# Fitting a nanobody to a Bacillaceae thioredoxin

A phenylalanine on a helix is the landmark of this site, alongside a second helix rich in glutamates. The target is a Bacillaceae protein described as a thiol-disulfide isomerase or thioredoxin, and the binder is a 118-residue nanobody. All structures and effects here come from computer prediction, not measurement.

Target sequence: MIVLFFCLIFVFIQNVKNQTEGDSAEDDTILDSDQAPNFNLTTLNGEEIELKDLQGKGVLVNFWSSWCGPCKNEMPEIQKVYDFYKSQGLEVLAVNYGESKETIQNFLEDHPTLNFTILLEDDQVSEKYMIANLPTTYFINKDGEIVNRYMGELNEEQLHVFVNEILPKE

Starting nanobody: QVQLVEYGGGSVQAGGYLRLSCVASGSTSGIYLEGWYRQAPGKERELVASINKGGLTAYADSVKGRFTISRDNAKNTVYLQMNSLKPEDTAVYYCAALKLGPGITSYWGQGTQVTVSS

This is the structural model for those sequences.
Amino acid sequence: MIVLFFCLIFVFIQNVKNQTEGDSAEDDTILDSDQAPNFNLTTLNGEEIELKDLQGKGVLVNFWSSWCGPCKNEMPEIQKVYDFYKSQGLEVLAVNYGESKETIQNFLEDHPTLNFTILLEDDQVSEKYMIANLPTTYFINKDGEIVNRYMGELNEEQLHVFVNEILPKE
Amino acid sequence: QVQLVEYGGGSVQAGGYLRLSCVASGSTSGIYLEGWYRQAPGKERELVASINKGGLTAYADSVKGRFTISRDNAKNTVYLQMNSLKPEDTAVYYCAALKLGPGITSYWGQGTQVTVSS
Repeated sequence: MIVLFFCLIFVFIQNVKNQTEGDSAEDDTILDSDQAPNFNLTTLNGEEIELKDLQGKGVLVNFWSSWCGPCKNEMPEIQKVYDFYKSQGLEVLAVNYGESKETIQNFLEDHPTLNFTILLEDDQVSEKYMIANLPTTYFINKDGEIVNRYMGELNEEQLHVFVNEILPKE
Repeated sequence: QVQLVEYGGGSVQAGGYLRLSCVASGSTSGIYLEGWYRQAPGKERELVASINKGGLTAYADSVKGRFTISRDNAKNTVYLQMNSLKPEDTAVYYCAALKLGPGITSYWGQGTQVTVSS
């Protein structure tokens, strides 16, 4: 049981970053295809966002919580990258993992520069995306394909590389 | 391994123009993304323009329509054409490159001062 858990973490760690040719993931339990699982989630303002409606854009899907130190450390970097690339067709969806609307709102009061979309999670989305650790970030291209996934804190340099792989071209 | 050298900084009156150059030397294969950052006194360094390996450009909102990034691969040189300069553009401008290898490595030039007087 513990050994199986370490094997799954090990597989995720090995998939961290060299874009292992897209299908070096021999673990079919992560995703059955390169297509990102669809979801329909609610923003803090009550609006619904459906992932499939964002086809045509590059989409960064970030799973986070307000108590997660590494999540908090990377959010300003994600904001910088969002500000720089949003007019080039980047969308950022920050899916909160398991916290109440009040908890999220209190967090955002202390982080007033964050303005990318914050989504309230249901348990189905984190399960579909095989979320085992926070933060976890998926990079989805204009065709809805997962190009990269990263477990752990991202820095600005990594964000630039991963986002450039998903920006739509004219 | 990669050395970046900026040229073309200087002083100009508002409404003027400057063209910065960034010459890369050394082991330049594997450079994936190149860009210009600037840092004004008392402010954080900010990315103002980028160009990726495929030639896709991006710009900060504050410089769109005024600045143009371009690349001459034969000369290993990236340019920043800066038009309609404003006093707010006064900063040290840095060339930067991201190179892909076993990891992601960033390289920076020494910086060149741009001063725009009113």

Numbering runs sequentially along each chain, without an antibody scheme. Replacements are always in the nanobody, and the residues they contact belong to the target. Each mutant is built on and compared with the running best, initially the starting nanobody.

## Mutant 1

Problem: Tyr32 in CDR1 rests against the target's Val161, Asn164 and Glu165, hydrogen bonding to the last. What does p.Tyr32His do?

Solution: Predicted binding is far weaker, and the mutant is dropped. No reliable pose emerges. The smaller ring probably cannot span the same residues.

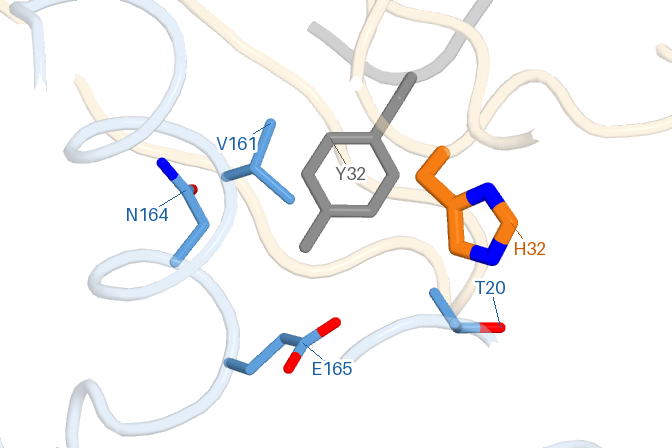
The p.Tyr32His site with target Val161, Asn164 and Glu165, showing the old side chain in gray, the new in orange and the target's residues in blue. In every panel, a dashed line is a polar contact in that particular model; the text follows the consensus of the predictions, so the two can differ.

## Mutant 2

Problem: In CDR3, Leu98 lies against Glu157, while Gly101 has no steady partner. How do p.Leu98Phe and p.Gly101Asn fare together?

Solution: They are predicted to destabilize the complex severely and are discarded. The pose becomes uncertain, perhaps through crowding by the ring or lost glycine flexibility.

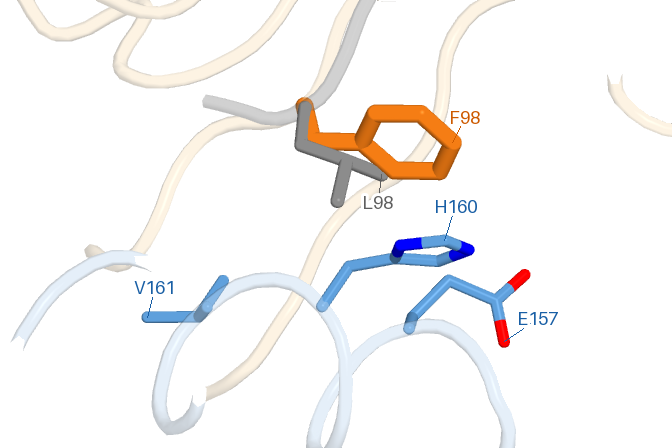
Here p.Leu98Phe is laid onto the earlier pose, beside target Glu157, His160 and Val161.

## Mutant 3

Problem: Tyr32 bonds to Glu165, and Ala58 in CDR2 nestles against Phe84, Tyr85 and Gln88. What follows from p.Tyr32Phe with p.Ala58Leu?

Solution: The modelled interaction gets much weaker, so neither is kept. No dependable placement is found. Removing the hydroxyl or overfilling alanine's space could each be responsible.

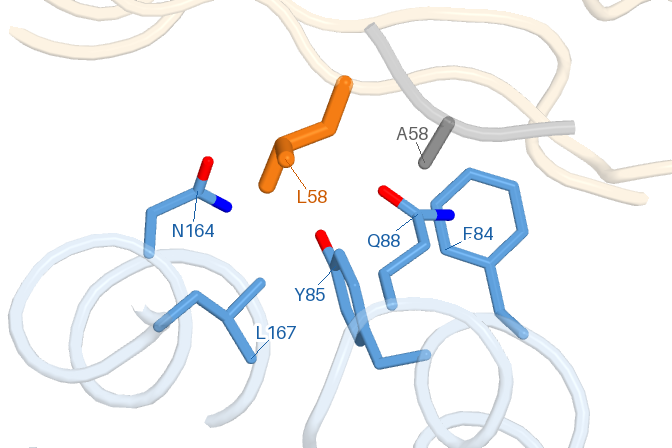
A view of p.Ala58Leu with target Phe84, Tyr85 and Gln88.

## Mutant 4

Problem: Ser50 in CDR2 touches Phe84, and Pro102 in CDR3 has no consistent contact. What is the effect of p.Ser50Thr plus p.Pro102Trp?

Solution: Predicted binding is improved, making this the running best. Thr50 stays against Phe84, and Trp102 only grazes Leu8. These contacts do little to explain the gain.

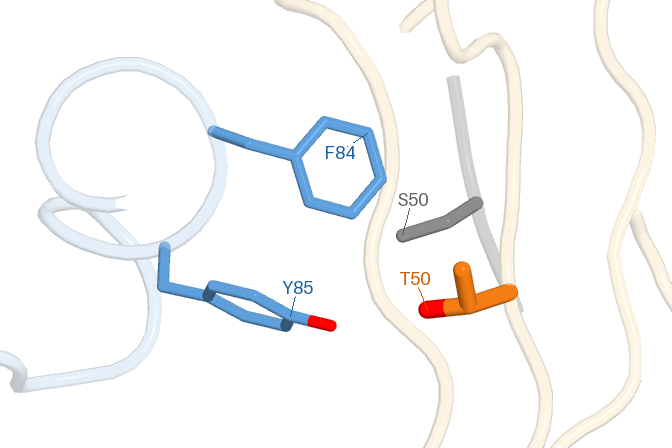
A view of p.Ser50Thr with target Phe84 and Tyr85.

## Mutant 5

Problem: In CDR3, Leu98 contacts Glu157 and Leu100 contacts Val161. How do p.Leu98Ile and p.Leu100Thr affect the complex?

Solution: The pair is predicted to stabilize it and joins the running best. Ile98 reaches His160 as well as Glu157, and Thr100 keeps Val161. Elsewhere, the nanobody's Tyr37 gains a hydrogen bond to Glu156, and its Ser106 meets Glu157. The two beta-branched residues may seat the loop better, though their contributions cannot be separated.

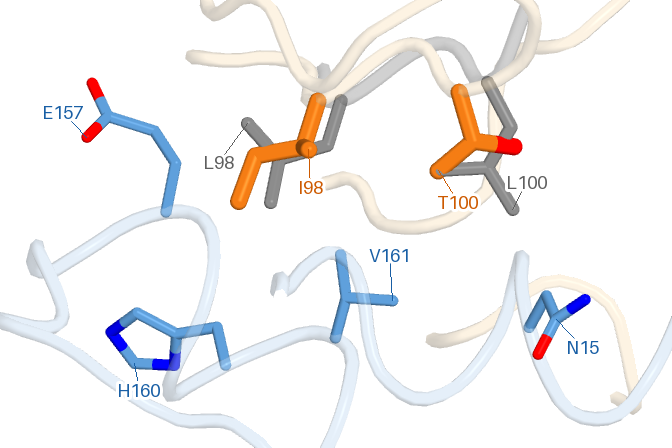
Both p.Leu98Ile and p.Leu100Thr, with target Glu157, His160 and Val161.

## Mutant 6

Problem: Thr50 sits against Phe84. What happens with the reversion p.Thr50Ser?

Solution: Predicted binding is essentially unchanged, and the running best keeps threonine. Serine also touches Phe84, so the methyl group seems dispensable in this background.

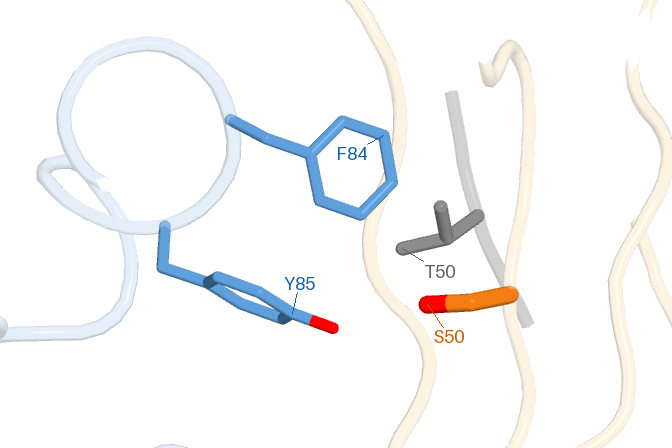
A view of p.Thr50Ser with target Phe84 and Tyr85.

## Mutant 7

Problem: Thr50 offers Phe84 a small, neutral side chain. What does p.Thr50Asp do?

Solution: It is predicted to diminish binding sharply and is rejected. The nanobody has no convincing pose. Burying a carboxylate against an aromatic ring probably costs hydration with little return.

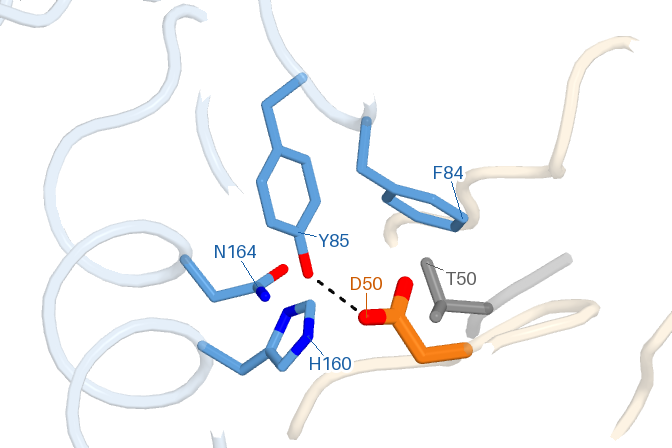
A view of p.Thr50Asp with target Phe84, Tyr85, His160 and Asn164.

## Mutant 8

Problem: In CDR2, Asn52 hydrogen bonds to Asn164, and the backbone of Thr57 bonds to Gln88. How do p.Asn52Tyr and p.Thr57Leu fare?

Solution: Predicted binding is greatly reduced, and the running best stands. The pose is unresolved. Tyrosine may be too long for asparagine's bond, or leucine may shift the backbone.

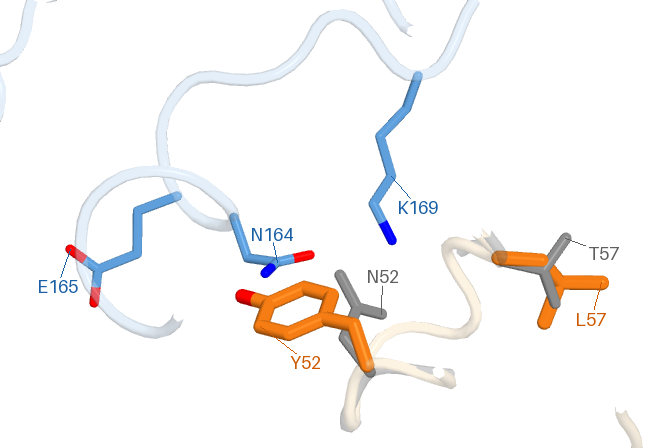
Both p.Asn52Tyr and p.Thr57Leu, with target Asn164, Glu165 and Lys169.

## Mutant 9

Problem: Thr100 leans on Val161. What follows from p.Thr100Tyr?

Solution: The modelled interaction gets far weaker, so threonine stays. No trustworthy pose remains. Since leucine also fits here, the broad, rigid ring is the likely obstacle.

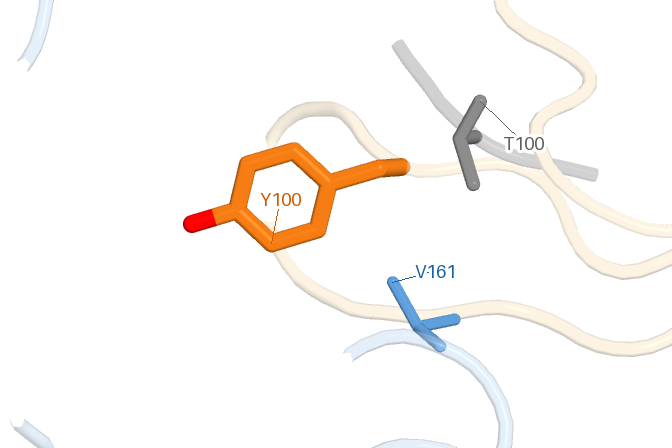
A view of p.Thr100Tyr with target Val161.

## Mutant 10

Problem: Leu33 in CDR1 presses against His160, and Thr57 bonds to Gln88 through its backbone. What do p.Leu33Ser and p.Thr57Gly do?

Solution: They are predicted to destabilize the complex greatly and are set aside. The placement is uncertain. Serine offers less nonpolar surface, and glycine may loosen CDR2.

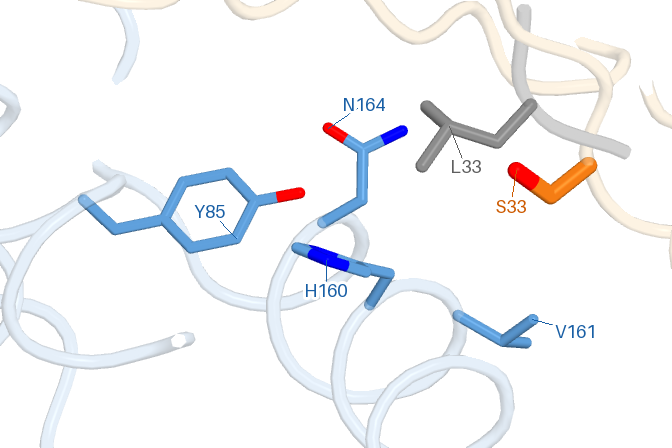
A view of p.Leu33Ser with target His160, Val161 and Asn164.

## Mutant 11

Problem: Leu33 and Ile98 both touch His160, and Ile98 also meets Glu157. What comes of p.Leu33Asn with p.Ile98Val?

Solution: Predicted binding is much weaker, and neither is retained. No reliable pose appears. One residue turns polar and the other shrinks, plausibly leaving His160 poorly covered.

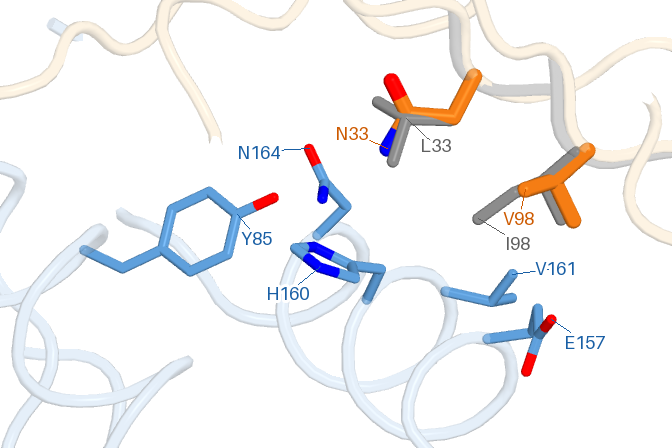
Here p.Ile98Val and p.Leu33Asn are laid onto the earlier pose, beside target Glu157 and His160.

## Mutant 12

Problem: Thr50 contacts Phe84. How does p.Thr50Trp change the interaction?

Solution: The modelled interaction gets weaker, and threonine remains. Trp50 touches Phe84 and His160 and hydrogen bonds to the histidine, but the nanobody's Ile98 loses its own His160 contact. The bulky indole apparently gains its contacts at a neighbor's expense.

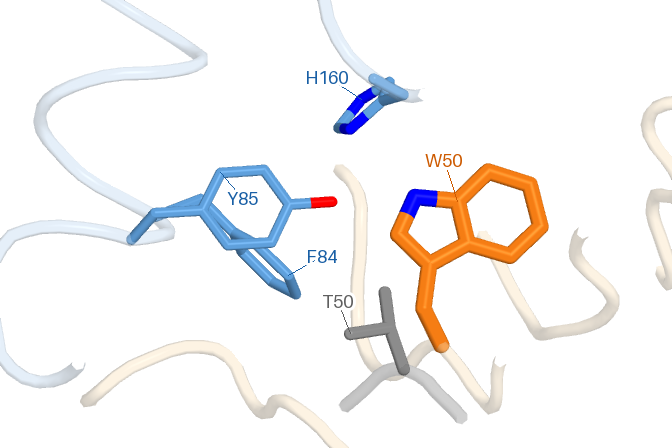
A view of p.Thr50Trp with target Phe84, Tyr85 and His160.

## Mutant 13

Problem: Tyr32 covers Val161, Asn164 and Glu165, while Tyr59 in CDR2 just brushes Phe84. What is the effect of p.Tyr32Pro plus p.Tyr59Thr?

Solution: Predicted binding is sharply reduced, and the pair is dropped. Pro32 keeps only Val161, and the Thr59 backbone bonds to Gln88. The nanobody's Leu33 gains Val161 and Asn164, and its Thr50 leaves Phe84 to bond with Asn164. The hydrogen bonds from Tyr37 to Glu156 and Asn52 to Asn164 disappear. The interface seems to shift into a poorer arrangement.

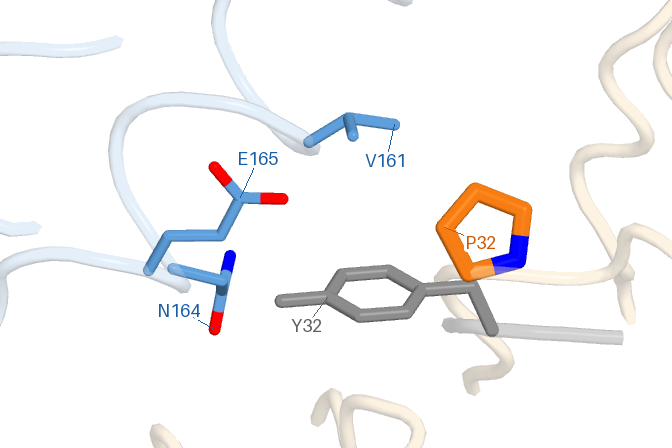
A view of p.Tyr32Pro with target Val161, Asn164 and Glu165.

## Mutant 14

Problem: Tyr32 lies over Val161, Asn164 and Glu165, and Ile104 in CDR3 contacts Glu157, Gln158, Val161 and Phe162. How do p.Tyr32Arg and p.Ile104Gly fare?

Solution: Together they are predicted to diminish binding severely, leaving the running best in place. The pose is undetermined. Arginine could in principle pair with Glu165, but probably cannot repay the loss of both ring and isoleucine.

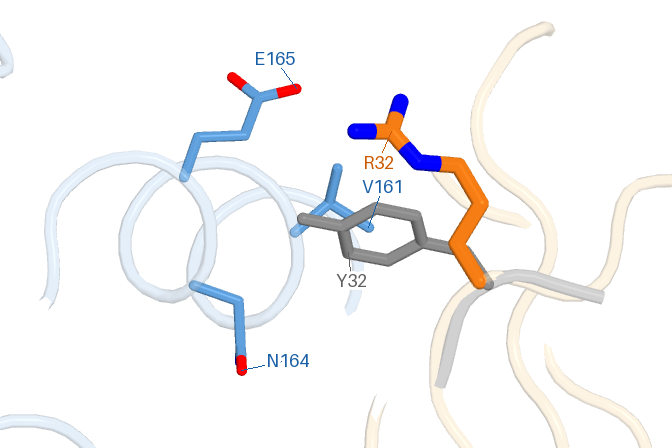
Here p.Tyr32Arg is laid onto the earlier pose, beside target Val161, Asn164 and Glu165.

## Mutant 15

Problem: Gly54 in CDR2 has no steady target contact. What does p.Gly54Tyr do?

Solution: It is predicted to boost binding and enters the running best. Tyr54 lies against Glu165 and hydrogen bonds to it, while the nanobody's Tyr32 gains a bond to the Val161 backbone. Tyrosine, with both a flat surface and a donor for the carboxylate, likely extends the interface into free space.

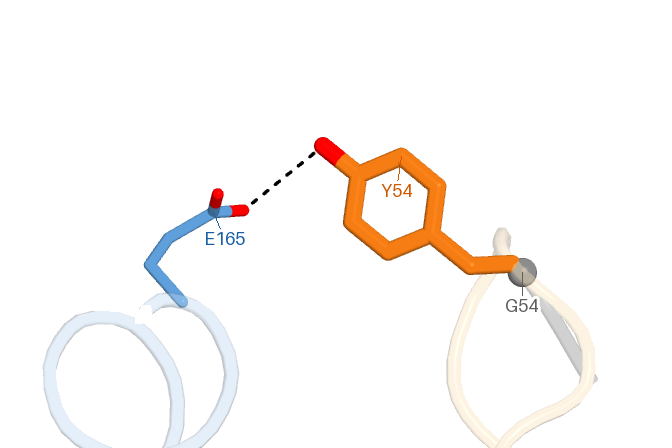
A view of p.Gly54Tyr with target Glu165.

## Mutant 16

Problem: Leu33 meets His160, and Thr50 meets Phe84. What follows from p.Leu33Ile with p.Thr50Glu?

Solution: Predicted binding is far weaker, and both are discarded. No credible pose is found. An acid beside Phe84 is suspect, as in mutant 7, though isoleucine's different branching may contribute.

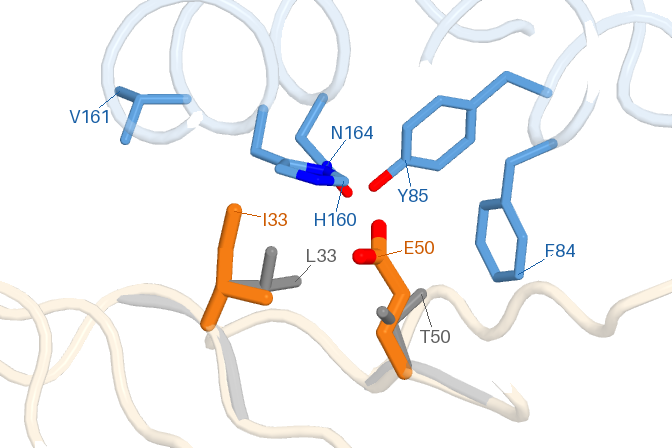
Here p.Thr50Glu and p.Leu33Ile are laid onto the earlier pose, beside target Phe84 and His160.

## Mutant 17

Problem: Leu56 in CDR2 rests on Leu167, and Thr100 on Val161. What do p.Leu56Ser and p.Thr100Lys do?

Solution: They are predicted to destabilize the complex and are not kept. Ser56 merely skims Lys169, while Lys100 still touches Val161. The nanobody's Tyr54 loses Glu165, and its Tyr32 loses the bond to Val161's backbone. Giving up the leucine pairing may unseat CDR2, but lysine could share the blame.

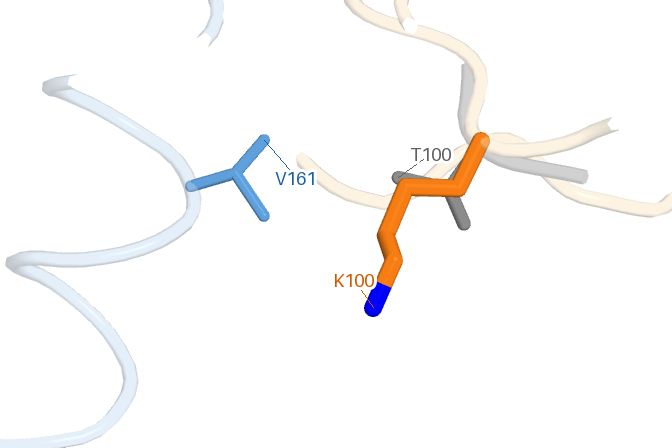
A view of p.Thr100Lys with target Val161.

## Mutant 18

Problem: Tyr59 lightly touches Phe84 and Gln88, and Ser106 in CDR3 contacts and hydrogen bonds to Glu157. How do p.Tyr59Asn and p.Ser106Gly fare?

Solution: Predicted binding is reduced, so the running best stands. Asn59 only brushes Phe84, and Gly106 hardly reaches Glu157. The missing serine hydroxyl is a plausible cause, though it is not tested alone.

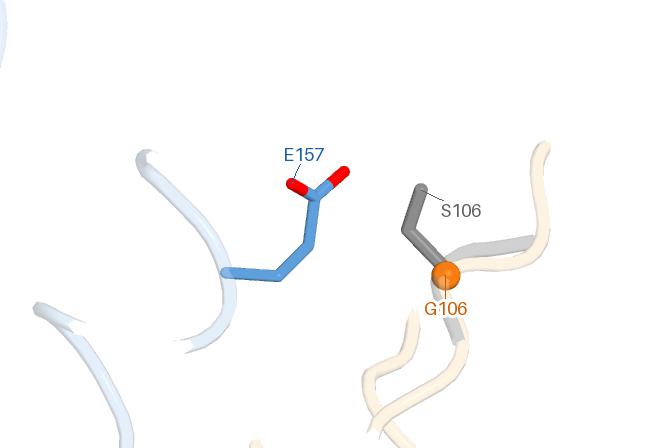
A view of p.Ser106Gly with target Glu157.

## What this target wants

The overall best is mutant 15, carrying p.Ser50Thr, p.Gly54Tyr, p.Leu98Ile, p.Leu100Thr and p.Pro102Trp. Its modelled interface is confident, and its predicted binding is far stronger than the starting nanobody's.

Final nanobody: QVQLVEYGGGSVQAGGYLRLSCVASGSTSGIYLEGWYRQAPGKERELVATINKYGLTAYADSVKGRFTISRDNAKNTVYLQMNSLKPEDTAVYYCAAIKTGWGITSYWGQGTQVTVSS

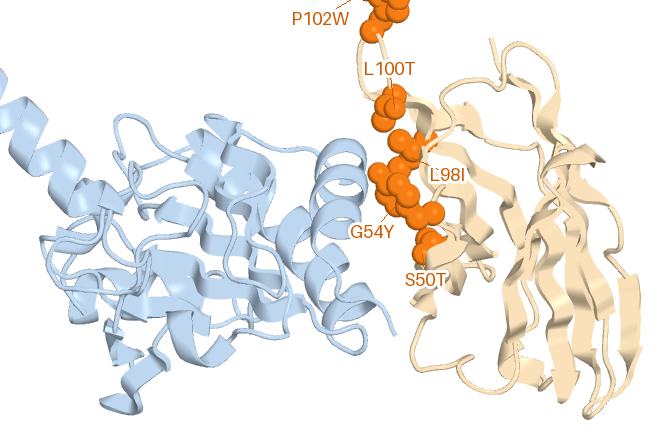
The whole final complex, with the target pale blue, the nanobody pale orange and side chains that differ from the start as orange spheres.

Around the target's Phe84, the predictions favor compact, neutral side chains: serine or threonine at nanobody position 50, alongside Leu47, Ala58 and Ala60. Along the glutamate-rich helix, they favor nonpolar cover from the nanobody's Leu33, Ile98 and Ile104, with Thr100 against Val161 and Leu56 against Leu167 just beyond.

The favored polar partners are mostly neutral donors. The nanobody's Tyr32 and Tyr54 bond to Glu165, Tyr37 to Glu156, Ser106 to Glu157 and Asn52 to Asn164.

The clearest changes to avoid, each tested alone, are histidine at 32, aspartate or tryptophan at 50 and tyrosine at 100. Every mutant that replaces Tyr32 or Leu33 has much weaker predicted binding, although most carry a second replacement. The predictions favor preserving those contacts and adding bulk where there is room, as at position 54.